Researcher: The target is a chemotaxis signal transduction protein from Pseudomonadota.

Target sequence: MTQEIEVLTFDLQDETFALEASIVREIMDMPIVTIVPTASKLVGGVINFRGKVIPLANLHVAFGMEAGPLTIDSRTVVIELDIDGVASFIGLRTDRVNEVTTLDLCRSEPPPSVGMRWRSEYVKCVVKQGGEFIVLPDLQNIFSIHSETTGGSLKAVA

Starting binder: RNLKAFLAEAFGKESAQFFLDLFNDLYEILGNPIIAFSLLNRARERAEEEYGVDENGYFNASRVSEEEREELKEKFREAAREYVRANQ

Modeller: All structures and outcomes here are computed predictions, not measurements.

Researcher: The first candidate carries p.Asn41Pro in the binder's third helix. Asn41 rests against target Lys52 and Val53 and hydrogen-bonds to the Val53 backbone. What happens?

Modeller: It is predicted to bind far worse than the start and is dropped. No reliable bound arrangement emerges. Proline cannot donate that hydrogen bond and probably distorts the helix too.

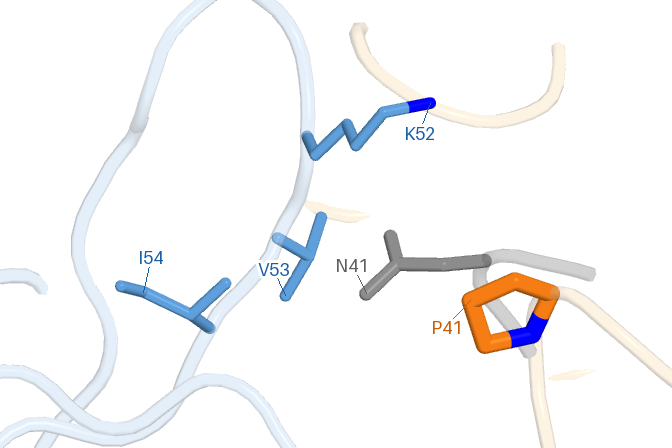
The p.Asn41Pro swap, with the old side chain gray, the new one orange, and target Lys52, Val53 and Ile54 blue. These views use one predicted model apiece and draw its polar contacts as dashes; the description keeps to bonds found in a majority of the models.

Researcher: What about p.Phe6Trp in the first helix? Phe6 nestles among target Thr34, Val46, Ile47, Asn48 and Val53.

Modeller: It underperforms the start in silico by a wide margin, so Phe6 stays. Tryptophan reaches target Ile32 and hydrogen-bonds to Thr34, but loses Val53. The larger ring may sit poorly in a site that accommodates phenylalanine.

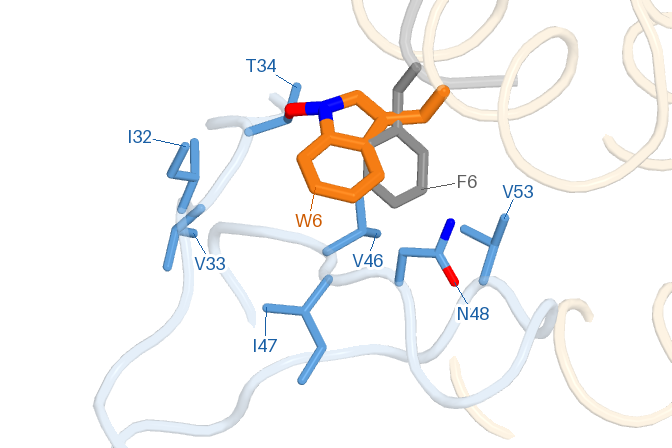
The p.Phe6Trp swap among target Ile32, Thr34, Val46, Ile47, Asn48 and Val53.

Researcher: Next come p.Phe11Val and p.Asn32Ala together. Phe11, in the first helix, touches target Val53, while Asn32, in a loop, meets target Ile145.

Modeller: This candidate is inferior to the start by the score and is set aside. Val11 has no lasting contact, and Ala32 only grazes target Ile145 and Glu148. Both shorter side chains probably bury less surface, though their effects cannot be separated.

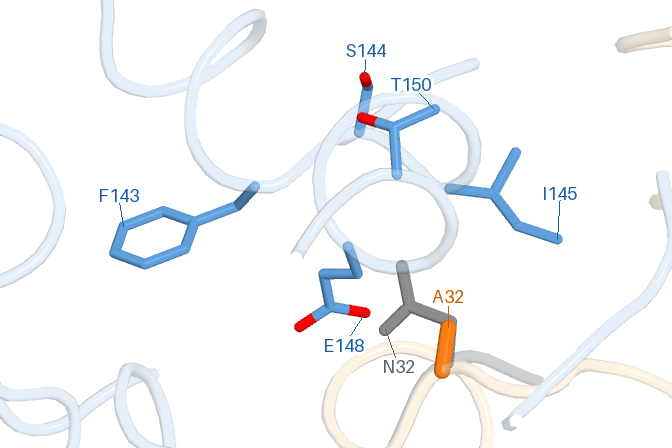
The p.Asn32Ala swap near target Phe143, Ser144, Ile145 and Glu148.

Researcher: And p.Ile34Asn with p.Glu45Asp, both in the third helix? Ile34 sits against target Val43, Pro55, Ile90 and Phe143, and Glu45 forms a salt bridge with target Lys52.

Modeller: The pair is predicted to bind far worse, and neither is kept. The binder cannot be placed with confidence. Asparagine brings a polar amide to a hydrophobic patch, and aspartate shortens the reach toward the lysine. Either could be responsible.

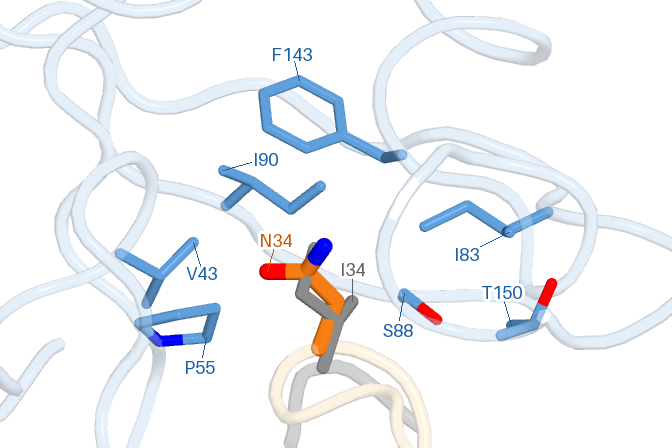
The p.Ile34Asn swap facing target Val43, Pro55, Ile90 and Phe143.

Researcher: Another candidate combines p.Leu20Pro and p.Ile35Val. Leu20, in the second helix, has no stable target contact, while binder Ile35, in the third, touches target Ile83 and Val86.

Modeller: It is about level by the score, so the start remains the best design so far. Val35 keeps target Val86 but loses Ile83. New contacts elsewhere, including binder Leu7 with target Val53, may compensate. The contacts do not explain why this helix tolerates proline.

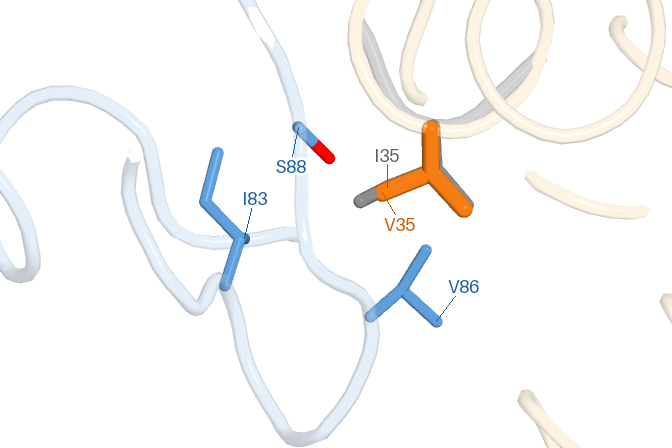
The p.Ile35Val swap beside target Ile83, Val86 and Ser88.

Researcher: What does p.Glu28Gln do? Glu28, in the second helix, only brushes target Leu154.

Modeller: Predicted binding is essentially unchanged, and the swap is not adopted. Gln28 has no persistent contact, and the charge seems to matter little here.

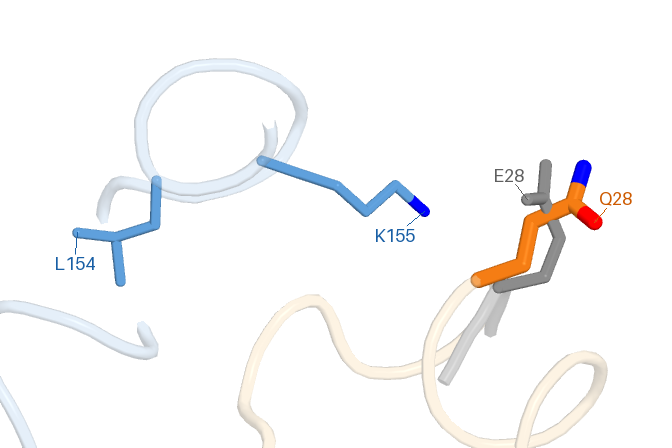
The p.Glu28Gln swap near target Leu154 and Lys155.

Researcher: Take p.Phe6Tyr with p.Leu20Phe. Phe6 occupies the site around target Val46 and Val53, whereas Leu20 does not engage the target.

Modeller: Together they underperform the start in silico and are discarded. Tyr6 keeps the ring's contacts and adds hydrogen bonds to the backbone of target Ile47 and Asn48, while Phe20 finds no partner. As with tryptophan, a larger, more polar ring may suit this site less well, although Phe20 could contribute.

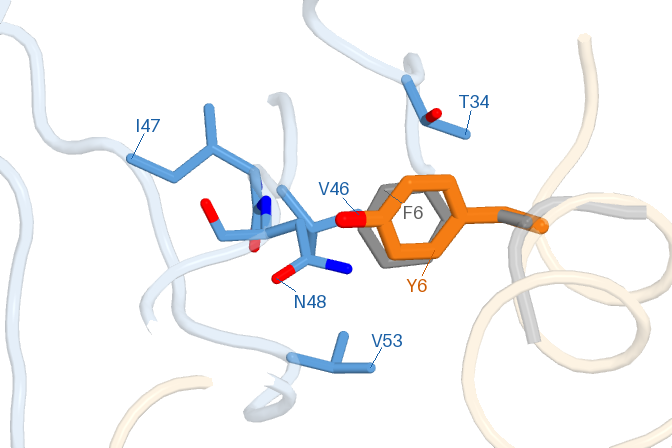
The p.Phe6Tyr swap among target Thr34, Val46, Ile47, Asn48 and Val53.

Researcher: How about p.Tyr83Phe and p.Asn87Arg in the fourth helix? Tyr83 lies against target Asp84, Val86 and Ile145 and hydrogen-bonds to Asp84. Asn87 makes a backbone hydrogen bond with target His146.

Modeller: The candidate performs much like the start in silico and does not replace it. Phe83 preserves the packing without the hydrogen bond. Arg87 trades target His146 for Asp84, touching it and bonding to its backbone. Either the hydroxyl is dispensable or the new contacts offset its loss.

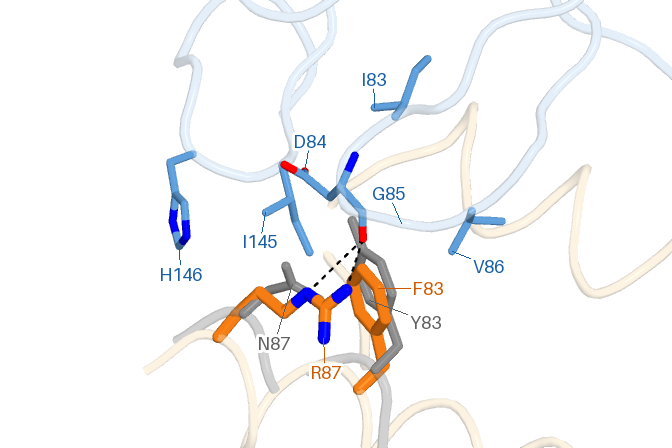
The p.Tyr83Phe and p.Asn87Arg swaps with target Asp84, Val86, Ile145 and His146.

Researcher: In the third helix, Arg44 hydrogen-bonds to the backbone of target Gly51. What follows from p.Arg44Glu?

Modeller: The score hardly moves, and Arg44 stays. Glu44 makes no lasting contact, which suggests that the bond contributes little.

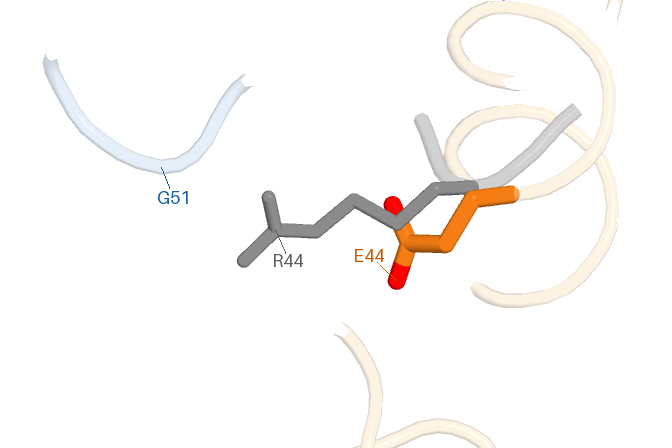
The p.Arg44Glu swap opposite target Gly51.

Researcher: Now consider p.Tyr27Phe with p.Arg42Leu. Tyr27, in the second helix, touches target Thr38 and Leu154. Arg42, in the third, hydrogen-bonds to the backbone of target Ala87.

Modeller: That combination is predicted to bind worse and is dropped. Phe27 retains only target Thr38, and Leu42 has no steady partner. Leucine's side chain cannot donate a hydrogen bond, which may explain the decline, but neither swap is isolated.

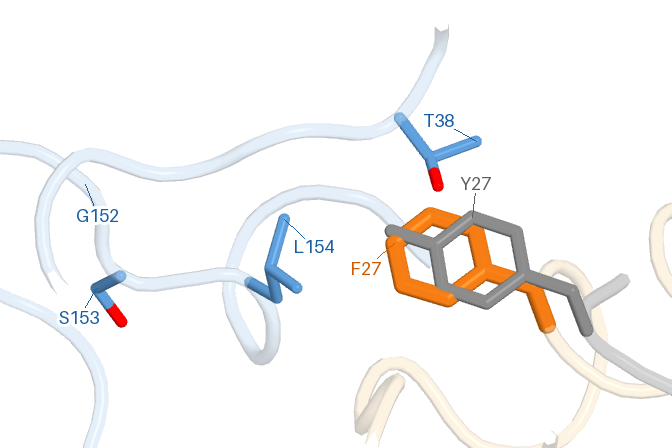
The p.Tyr27Phe swap beside target Thr38, Gly152 and Leu154.

Researcher: What of p.Tyr27Leu with p.Arg44Gln? Again, the tyrosine meets target Thr38 and Leu154, and the arginine bonds to target Gly51.

Modeller: They roughly match the start by the score and are not carried forward. Leu27 just skims target Thr38 and Gln44 loses the bond, while binder Phe23 picks up target Val36. Tolerance of leucine at 27 hints that losing Arg42 is the costlier change in the previous candidate.

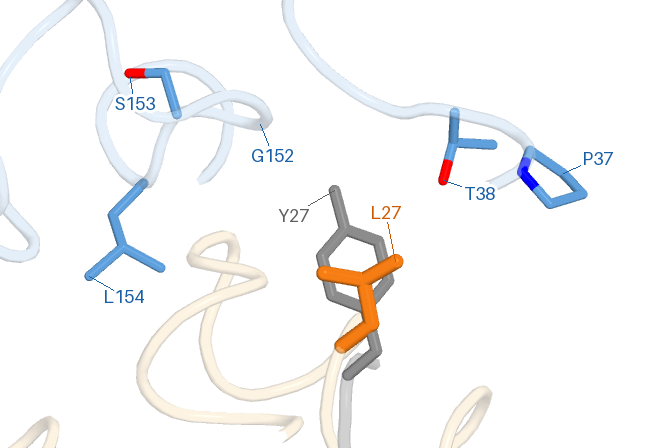
The p.Tyr27Leu swap near target Pro37, Thr38 and Leu154.

Researcher: And p.Glu28Gly, at the glutamate that lightly touches target Leu154?

Modeller: It makes no real difference in silico, so the start stands. Gly28 has no stable contact. Like glutamine, it suggests that this side chain adds little to the interface.

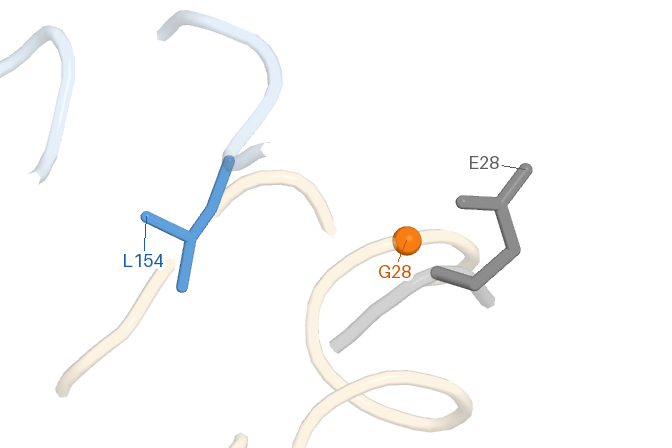
The p.Glu28Gly swap next to target Leu154.

Researcher: The next candidate has p.Phe23Tyr and p.Asn24Ile in the second helix. Phe23 grazes target Thr38, and Asn24 has no regular partner.

Modeller: It outperforms the start in silico and becomes the best design so far, with both swaps kept. Tyr23 hydrogen-bonds to target Thr38, and Ile24 settles against target Val157. A hydroxyl suits the polar threonine and a branched hydrocarbon suits the valine, so either or both may help.

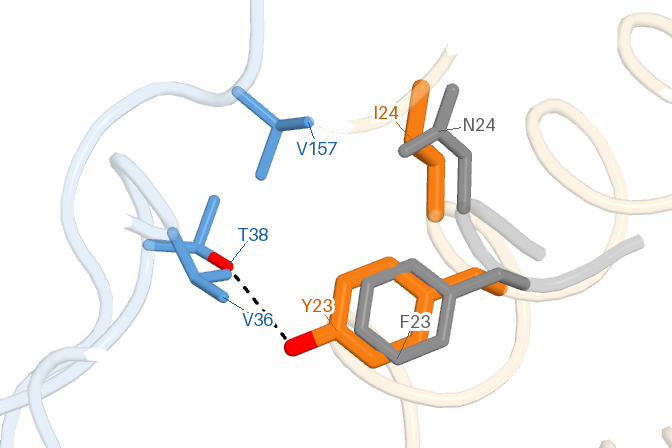
The p.Phe23Tyr and p.Asn24Ile swaps with target Val36, Thr38 and Val157.

Researcher: On that background, what does p.Ala10Val do? Ala10, in the first helix, scarcely reaches target Asn48, Gly51 and Val53.

Modeller: This candidate is predicted to bind better and takes over as the best design so far. Val10 packs against all three residues, probably filling space that alanine leaves open. Binder Leu3 also gains contact with target Val36, and binder Tyr83 bonds to the backbone of target Ile83.

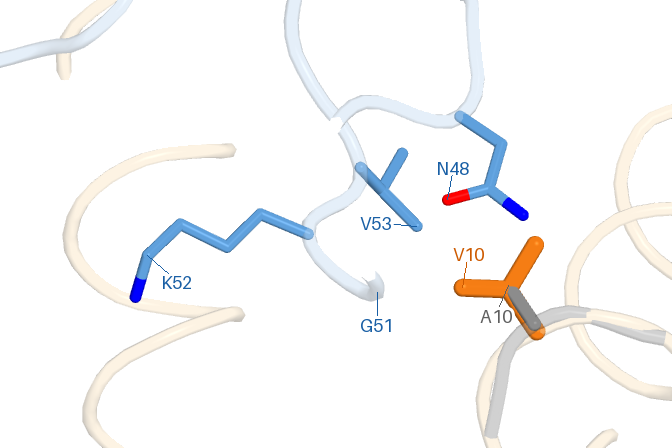
The p.Ala10Val swap facing target Asn48, Gly51 and Val53.

Researcher: What about p.Ile34Val? In this design, Ile34 contacts target Val43, Pro55, Ile83, Ile90, Phe143 and Thr150.

Modeller: By the score it is comparable to the best design so far, which keeps Ile34. Valine holds on to target Pro55, Ile90 and Phe143 and loses the rest. Unlike asparagine it remains hydrophobic, and covering that part of the patch may be enough.

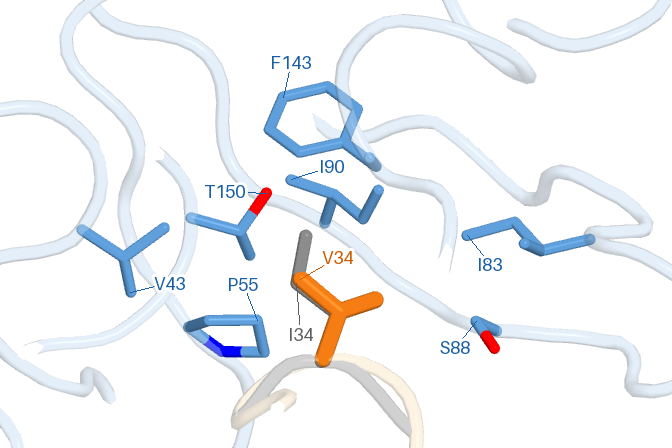
The p.Ile34Val swap among target Val43, Pro55, Ile83, Ile90, Phe143 and Thr150.

Researcher: Suppose p.Phe11Val comes with p.Tyr23Asn. Phe11 leans on target Val53, and Tyr23 both touches and hydrogen-bonds to target Thr38.

Modeller: The pair underperforms the best design so far in silico and is rejected. Neither new residue maintains a contact. Binder Tyr27 also loses target Gly152 and Leu154, and binder Pro33 loses target Thr150. Both replacements may be too short. Val11 appears in two inferior candidates, though never alone.

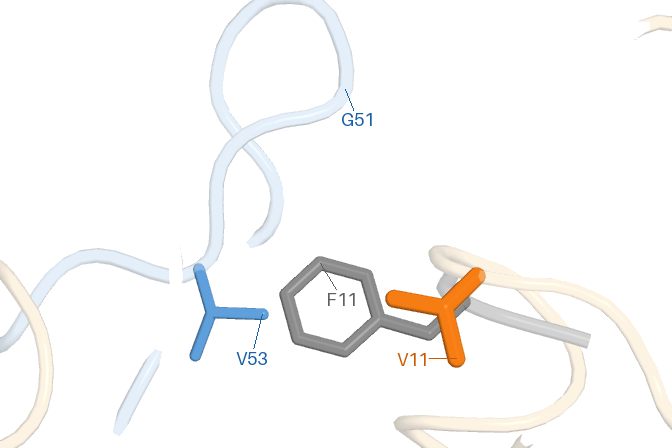
The p.Phe11Val swap near target Gly51 and Val53.

Researcher: And p.Asn32Ser with p.Tyr83Phe? Asn32 now bonds to the backbone of target Phe143 and Ser144 and touches Ile145. Tyr83 bonds to target Asp84 and the Ile83 backbone, and lies against Asp84, Val86 and Ile145.

Modeller: Predicted binding is about the same, and neither swap is retained. Both residues keep their packing but give up their hydrogen bonds, while binder Phe37 gains target Val36. Packing seems to matter more than those bonds here.

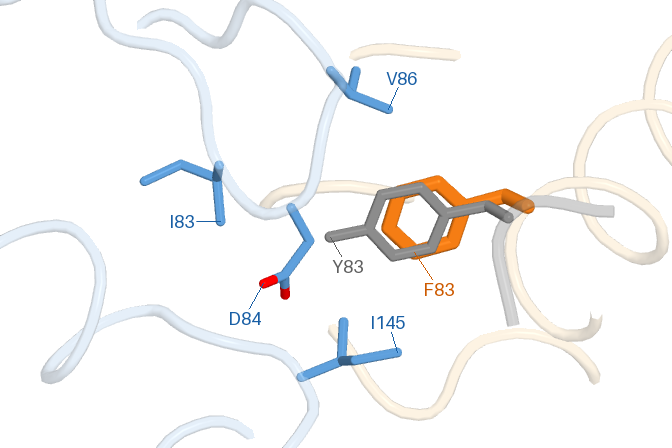
The p.Tyr83Phe swap beside target Ile83, Asp84, Val86 and Ile145.

Researcher: Which design is best overall?

Modeller: The one carrying p.Ala10Val, p.Phe23Tyr and p.Asn24Ile. It is predicted to bind far better than the start, with a confidently modelled interface.

Final sequence: RNLKAFLAEVFGKESAQFFLDLYIDLYEILGNPIIAFSLLNRARERAEEEYGVDENGYFNASRVSEEEREELKEKFREAAREYVRANQ

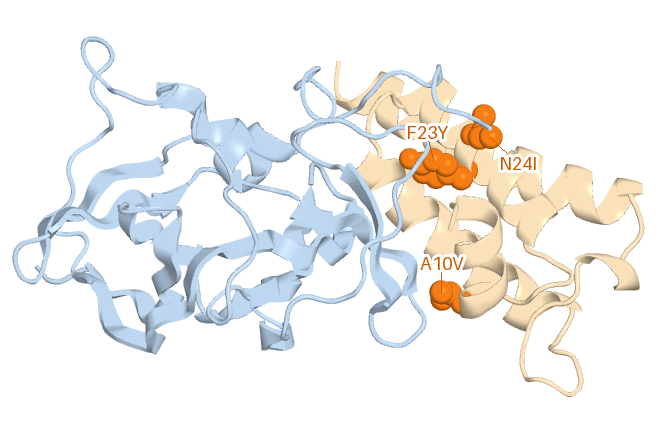
The final complex, with the target pale blue, the binder pale orange, and the changed side chains Val10, Tyr23 and Ile24 as orange spheres.

Researcher: So what does this target want from a binder?

Modeller: The predictions favor well-fitted hydrophobic side chains. Around target Val46, Asn48 and Val53, that means binder Phe6 and Val10, probably supported by Phe11 and Phe37. Binder position 34 suits isoleucine or valine against target Pro55, Ile90 and Phe143, while a branched residue at 35 and an aromatic ring at 83 cover target Val86. Binder Tyr23 and Ile24 are favored as a pair, reaching target Thr38 and Val157.

Among the binder's polar residues, the predictions support keeping Asn41 and, more tentatively, Arg42 for their bonds to the target backbone, along with Glu45 opposite target Lys52. Binder positions 28 and 44 tolerate change.

They disfavor proline at binder position 41 and tryptophan at 6. Paired swaps also cast doubt on tyrosine at 6, a polar residue at 34, and short side chains at 11 and 23. An extra hydrogen bond does not by itself ensure better predicted binding, so the size and polarity of the whole side chain should match its site.